Nanobody substitutions against a UPF0342 protein

The target is UPF0342 protein SAMN06264849_10187 from Melghirimyces.

Target sequence: MSEENVYDKAHELARTIRSSEEWKALAKTWEDVDKNPEHRRYIEQFRELSMELQALQMQGKDPSQEKGEEWNRLLQKIQSDSTLSKYLESERRFGQLMADINRIVSGPVEELYKNSRGK

Starting nanobody, numbered sequentially along the chain: QVQLQESGGGLVQAGSSLRLACAATGSLLFLLSMGWYRQAPGKQRGMVAIIRNNGSTDYADSVKGRFTISRDNAKNTVYLQMNSLKPEDTATYYCHAEMFRYDGGFAVDYDYWGQGTQVTVSS

A model of the two together, with the target as the first chain:
Amino acid sequence: MSEENVYDKAHELARTIRSSEEWKALAKTWEDVDKNPEHRRYIEQFRELSMELQALQMQGKDPSQEKGEEWNRLLQKIQSDSTLSKYLESERRFGQLMADINRIVSGPVEELYKNSRGK
Amino acid sequence: QVQLQESGGGLVQAGSSLRLACAATGSLLFLLSMGWYRQAPGKQRGMVAIIRNNGSTDYADSVKGRFTISRDNAKNTVYLQMNSLKPEDTATYYCHAEMFRYDGGFAVDYDYWGQGTQVTVSS
């Protein structure tokens, strides 16, 4: 008989994610980026710089003006190229799906804390 | 976290001008665009004007030639100059910022909204 098991449901969710339009677009657009070393390099640089600056921001530190300008320049390069822009858009769509899923699965914990605040 | 504060709304007669301001506080590091949306009673919220981090702009057809969006980076403030106001421009105007962050290893869009400022244009 079917049982409610958190890990079984997590595997079902993963299968559903793999079949989503968001995942398919991400996989296809990444395949297109990965075919061209220059395209791959721009995406990797943009991701690395974005994560570096985000880590500084989370530590309460300000990035240098040079790093901020470099980030803007990489973004503009990505947005001006059809292959790169399609990938970034697909990553943003998939990222939104994952953020929504995380919000749903975090709901029980958020409700626990919400119920304690008024007391 | 980004907080947006609108100002400059009011009651004016048709043909008048108003200038809305939206001051942003917090980090704008990952800003993609800022803009103005409006919602009239009984209508859906709609785009009015957008300015992107590269300076490019877009406008709703109903406001082209009358409204101008601009950004003062030194003050982290976006302005909407509204000329030749018409009664149909009556709405609550909301400042909007689109930003992204990496969350769970992926870029994710985050939308931030101001509280809105009322613009009323009487004939």

All structures and binding outcomes here are computed predictions, with no affinity measurements behind them.

1. What does F30L/E98Q/A107P do to the starting nanobody, whose Phe30 rests against target Ser50, Leu53, Gln54 and Trp71, Glu98 pairs with target Arg92, and Ala107 meets target Glu91? Prediction: Binding is about the same, so the starting design remains the current lead. Leu30 loses target Ser50 and the salt bridge disappears, while Pro107 adds contact with target Arg92. The losses may be minor or offset.

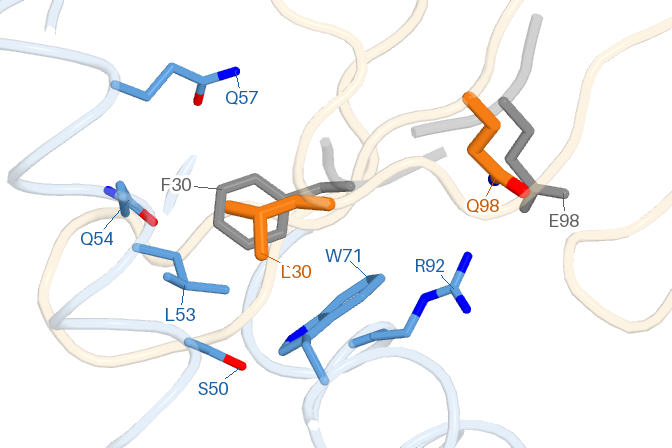
F30L/E98Q, with old side chains gray, new ones orange, and target residues including Leu53, Trp71 and Arg92 blue. Throughout, dashed lines are the polar contacts of just the one model drawn; only those that persist from model to model count as bonds in the text.

2. Binder Leu29 lies against target Leu53 and Pro63, Leu32 against target Leu75, and Val108 against target Gly95. How does L29I/L32S/V108P fare? Prediction: It impairs binding, and the candidate cannot be placed reliably on the target. Serine may sacrifice a hydrophobic contact, or proline may distort the CDR3 loop.

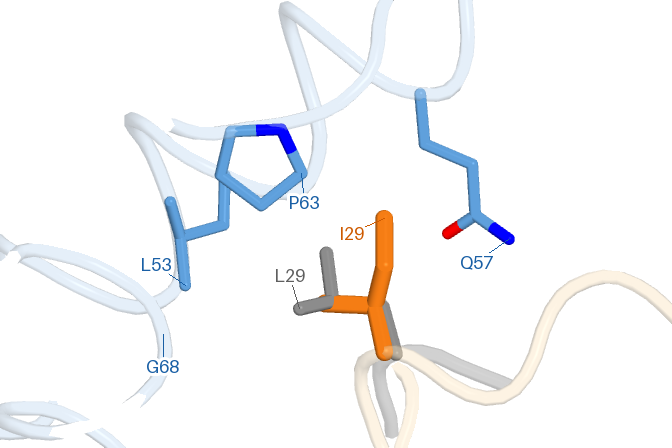
L29I beside target Leu53, Gln57 and Pro63.

3. What if L29V/F30L/F100L shrinks Leu29, beside target Leu53 and Pro63, Phe30, beside target Leu53 and Trp71, and Phe100, beside target Phe46 and Trp71? Prediction: Binding improves, and this becomes the current lead. Val29 adds target Gln57, Leu30 releases target Gln54, and Leu100 exchanges target Trp71 for Arg92. Binder Asn53 reaches target Leu75, and Ala107 gains a backbone hydrogen bond to target Glu91. Together, the smaller hydrophobic groups may let the loops settle better.

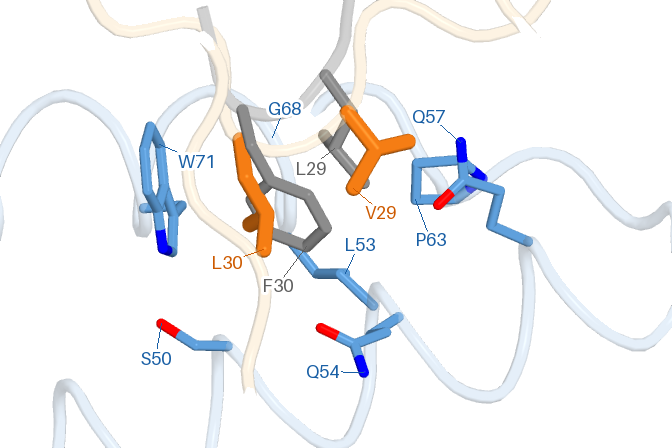
L29V/F30L among target Leu53, Gln57, Pro63 and Trp71.

4. Binder Ser27 hydrogen-bonds to target Gln57, Tyr102 covers target Arg47, Ser50 and Met51, and Phe106 meets target Leu26, Glu91 and Phe94. What follows from S27D/Y102R/F106E? Prediction: Binding is greatly impaired, with no dependable arrangement of the complex. Lost aromatic packing is a plausible cause, as are like charges near target Arg47 and Glu91.

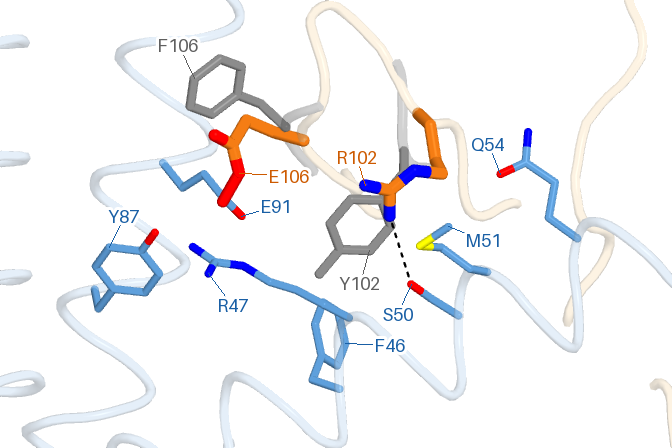
Y102R/F106E near target Arg47, Met51 and Glu91.

5. Does V29I/N53S/V108S matter, given that Val29 touches target Leu53, Gln57 and Pro63, Asn53 target Asn72 and Leu75, and Val108 target Gly95? Prediction: Binding is essentially unchanged, and the current lead stays. Ile29 loses target Leu53, Ser53 gives up the hydrogen bond to target Asn72, and Ser108 retains its neighbor. These positions seem fairly tolerant.

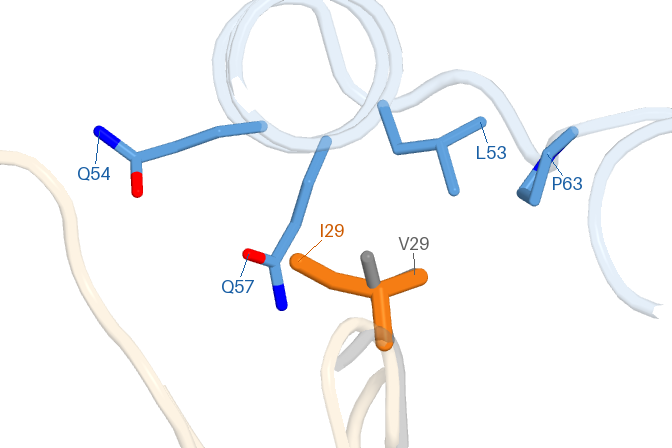
V29I with target Leu53, Gln57 and Pro63.

6. What about S27T/L31Y/F106N, where Ser27 bonds to target Gln57, Leu31 grazes target Trp71 and Leu75, and Phe106 contacts target Leu26, Glu91 and Phe94? Prediction: These substitutions severely impair binding and leave the nanobody's placement uncertain. Polar asparagine may cover target Phe94 poorly, although added bulk in the CDR1 loop could also contribute.

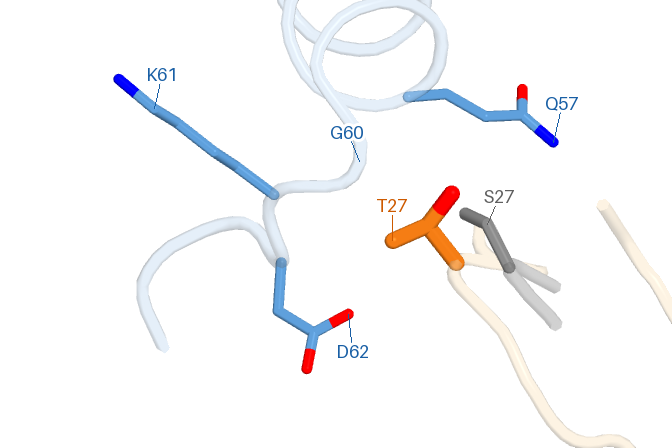
S27T near target Gln57, Lys61 and Asp62.

7. Binder Leu30 nestles among target Ser50, Leu53 and Trp71, Asn54 touches target Gln76, and Tyr102 spans target Arg47, Ser50 and Met51. Where does L30H/N54D/Y102T take the design? Prediction: Binding is strongly impaired, and no trustworthy complex emerges. Histidine may be too polar for its surroundings, and threonine too short to replace tyrosine.

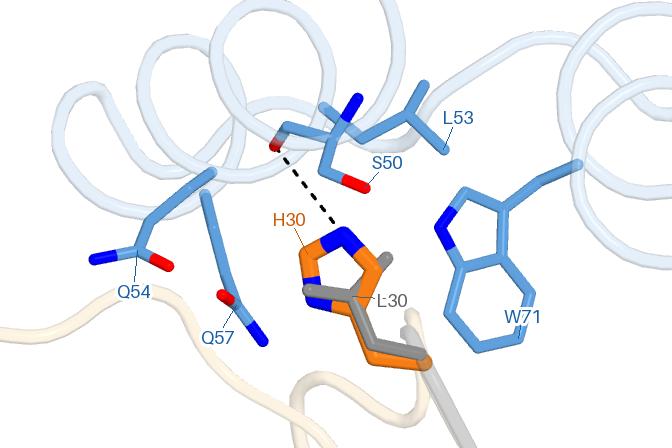
L30H facing target Ser50, Leu53 and Trp71.

8. How does L30R/L32N/Y102H compare, replacing Leu30 at target Leu53 and Trp71, Leu32 at target Leu75, and Tyr102 at target Arg47, Ser50 and Met51? Prediction: It impairs binding sharply against the current lead, leaving the new contacts unresolved. Charged and polar groups probably suit the leucines' hydrophobic sites poorly, since burying them costs their interactions with water.

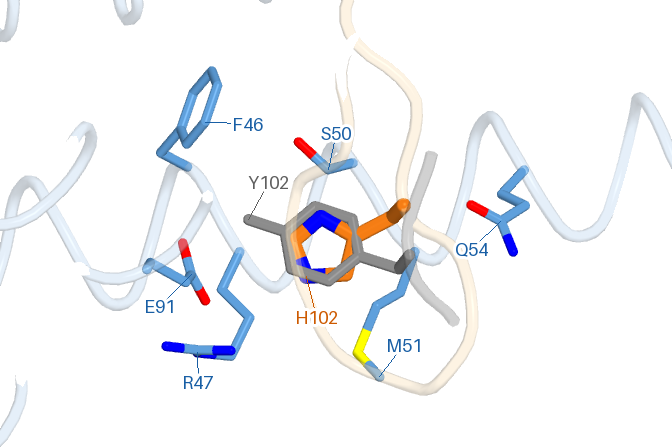
Y102H alongside target Arg47, Ser50 and Met51.

9. Binder Asn54 meets target Gln76, Arg101 brushes target Gln54 and Gln57, and Asp109 forms a salt bridge with target Arg92. What comes of N54I/R101K/D109E? Prediction: Binding is impaired. Ile54 and Glu109 keep their partners, Lys101 skims target Gln54, and binder Asn53 loses target Leu75. These modest shifts do not clearly explain the result.

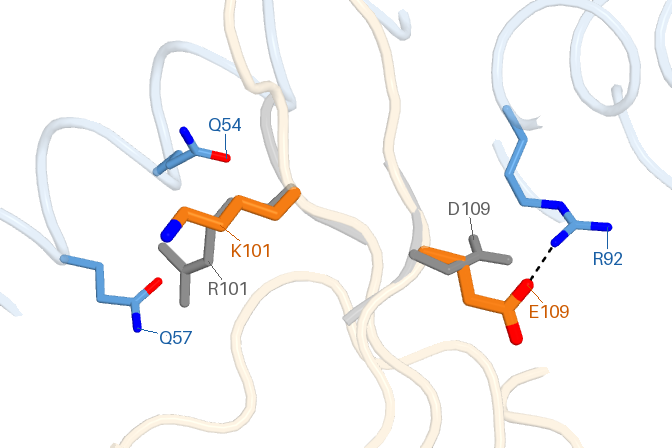
R101K/D109E with target Gln54, Gln57 and Arg92.

10. What happens with E98K/R101K/F106L, when Glu98 pairs with target Arg92, Arg101 skims target Gln54 and Gln57, and Phe106 rests on target Leu26, Glu91 and Phe94? Prediction: The combination improves binding and becomes the current lead. Leu106 now lies against target Phe94, Gly95 and Met98, while both lysines make little contact. Leucine may fit this patch well enough to outweigh the lost salt bridge, but its effect is not isolated.

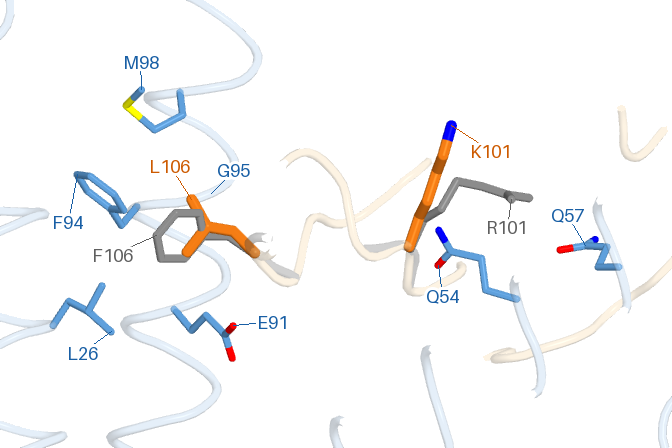
R101K/F106L with target Gln54, Phe94, Gly95 and Met98.

11. Binder Ser27 has a backbone hydrogen bond with target Gln57, Leu32 touches target Leu75, and Leu106 covers target Phe94, Gly95 and Met98. What does S27K/L32Y/L106K bring? Prediction: Binding is heavily impaired, and the candidate finds no convincing position. A charge on the hydrophobic patch around target Phe94 is one likely contributor.

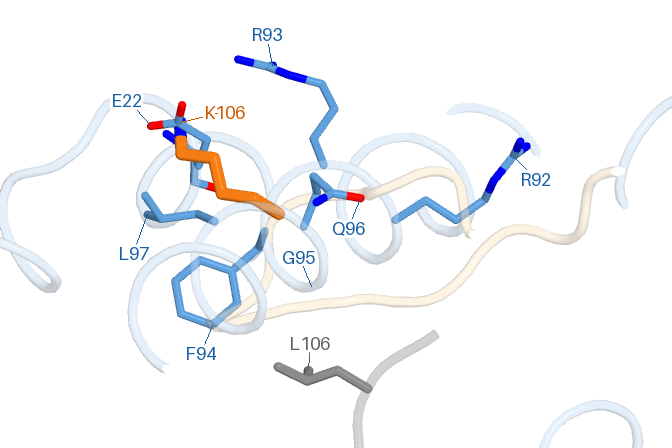
L106K laid onto the earlier design's pose, near target Phe94, Gly95 and Leu97.

12. Binder Met99 only grazes target Gln57. What does M99T do alone? Prediction: It improves binding and is carried into the current lead. Thr99 makes no lasting target contact, but binder Ser27 shifts its packing from target Gln57 to Asp62. The benefit is probably indirect, perhaps through loop shape.

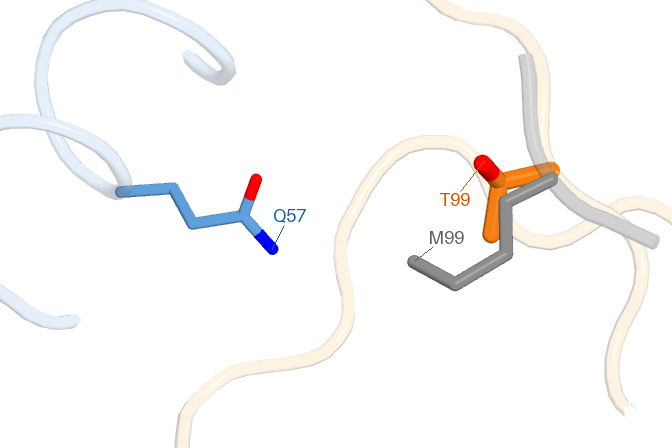
M99T near target Gln57.

13. And S27N/Y102R/L106R, with Ser27 bonded to target Gln57 and Asp62, Tyr102 along target Arg47, Ser50 and Met51, and Leu106 over target Phe94, Gly95 and Met98? Prediction: Binding is greatly impaired, and the complex is too uncertain to assign contacts. Arg102 may repel target Arg47, while Arg106 would bring charge to a nonpolar surface.

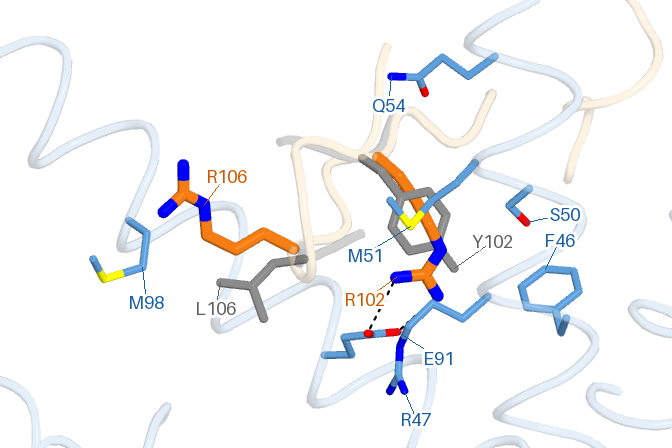
Y102R/L106R among target Arg47, Met51, Glu91 and Met98.

14. Leu30 of the binder contacts target Ser50, Leu53 and Trp71. Does switching to its isomer, L30I, make a difference? Prediction: This substitution alone severely impairs binding. Ile30 retains only target Trp71, and backbone hydrogen bonds from binder Gly105 and Ala107 to target Arg47 and Glu91 vanish. Branching nearer the backbone apparently spoils the fit, so shape seems to matter as well as hydrophobicity.

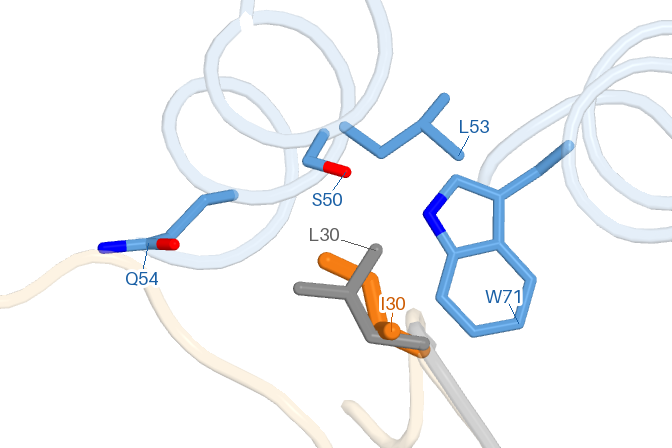
L30I beside target Ser50, Leu53 and Trp71.

15. How does L28M/V29A/L30P play out, given Leu28's faint contact with target Gln57, Val29's seat on target Leu53, Gln57 and Pro63, and Leu30's on target Ser50, Leu53 and Trp71? Prediction: It strongly impairs binding. Met28 stays peripheral, Ala29 loses steady contact, Pro30 misses target Ser50, and the same CDR3 backbone bonds disappear. Alanine and proline probably fill this site incompletely.

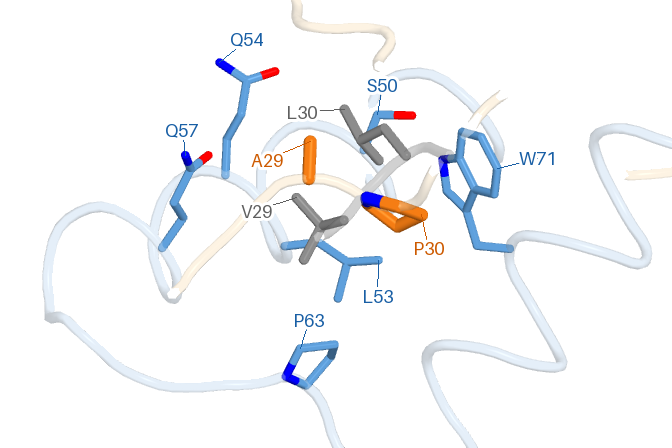
V29A/L30P near target Ser50, Leu53, Pro63 and Trp71.

16. What if L30F/K101R/L106F restores the starting residues in place of Leu30 at target Ser50, Leu53 and Trp71, Lys101 near target Gln54, and Leu106 at target Phe94, Gly95 and Met98? Prediction: Binding is sharply impaired. Arg101 gains a hydrogen bond to target Gln57 and both rings find new neighbors, yet Phe30 loses target Ser50, Phe106 loses target Met98, and binder Val29 leaves target Leu53. The leucines plausibly seat the loops better.

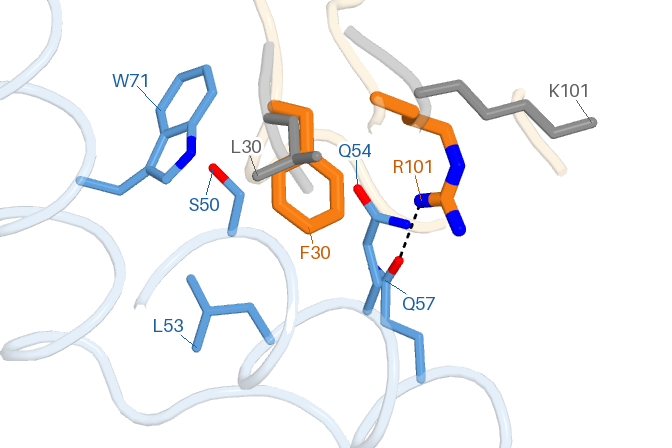
L30F/K101R with target Leu53, Gln54, Gln57 and Trp71.

17. Binder Leu100 touches target Phe46 and Arg92, Tyr102 target Arg47, Ser50 and Met51, and Leu106 target Phe94, Gly95 and Met98. What results from L100F/Y102R/L106M? Prediction: The set greatly impairs binding. Phe100 shifts toward target Trp71, and Met106 misses target Met98. Arg102 forms a salt bridge with target Glu91 but loses target Met51 and sits close to positively charged target Arg47. Repulsion and altered packing may outweigh the new bridge.

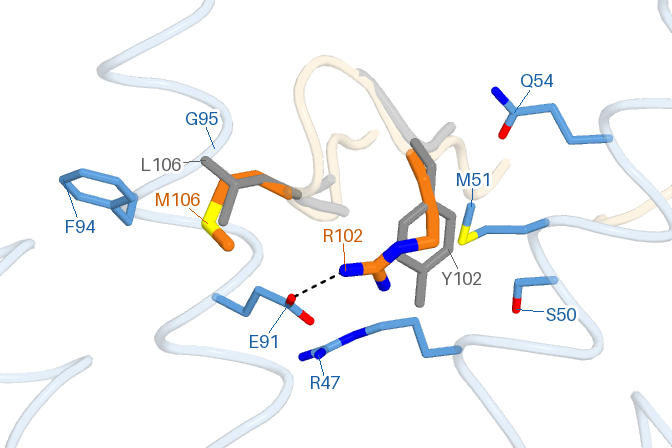
Y102R/L106M near target Arg47, Met51, Glu91 and Phe94.

The best design overall is candidate 12, which carries L29V/F30L/E98K/M99T/F100L/R101K/F106L. Its interface is modelled with confidence, and these substitutions together are predicted to improve binding greatly over the start.

Final sequence: QVQLQESGGGLVQAGSSLRLACAATGSLVLLLSMGWYRQAPGKQRGMVAIIRNNGSTDYADSVKGRFTISRDNAKNTVYLQMNSLKPEDTATYYCHAKTLKYDGGLAVDYDYWGQGTQVTVSS

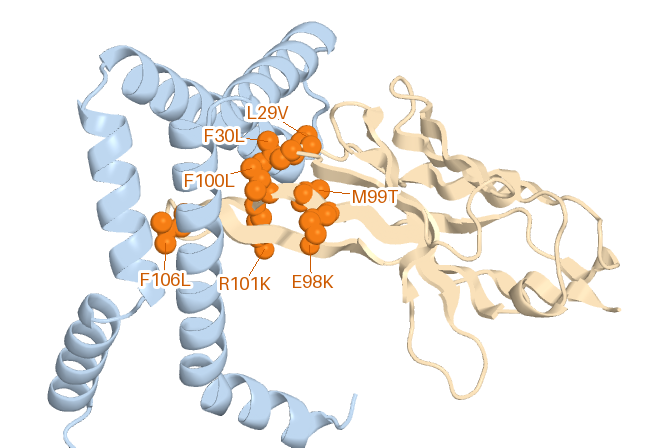
The final complex, with the target pale blue, the binder pale orange, and side chains that differ from the start as orange spheres.

What does this target want from a binder? The predictions favor medium-sized hydrophobic side chains against its helices: Val29 and Leu30 around target Leu53, Leu100 on target Phe46, and Leu106 over target Phe94 and Met98. The evidence for a precise shape is clearest at binder position 30. They also favor keeping Leu32 on target Leu75, Tyr102 along target Arg47 and Met51, and small, polar Ser27 by target Gln57 and Asp62, although these are changed only in combinations. Binder Asp109 maintains a salt bridge to target Arg92, whereas the one from Glu98 appears dispensable, and threonine is preferred to methionine at binder position 99.

The predictions argue against isoleucine at binder position 30, and against combinations that put polar or charged groups at 30, 32 or 106, proline at 30, or arginine at 102, or that return phenylalanine to both 30 and 106.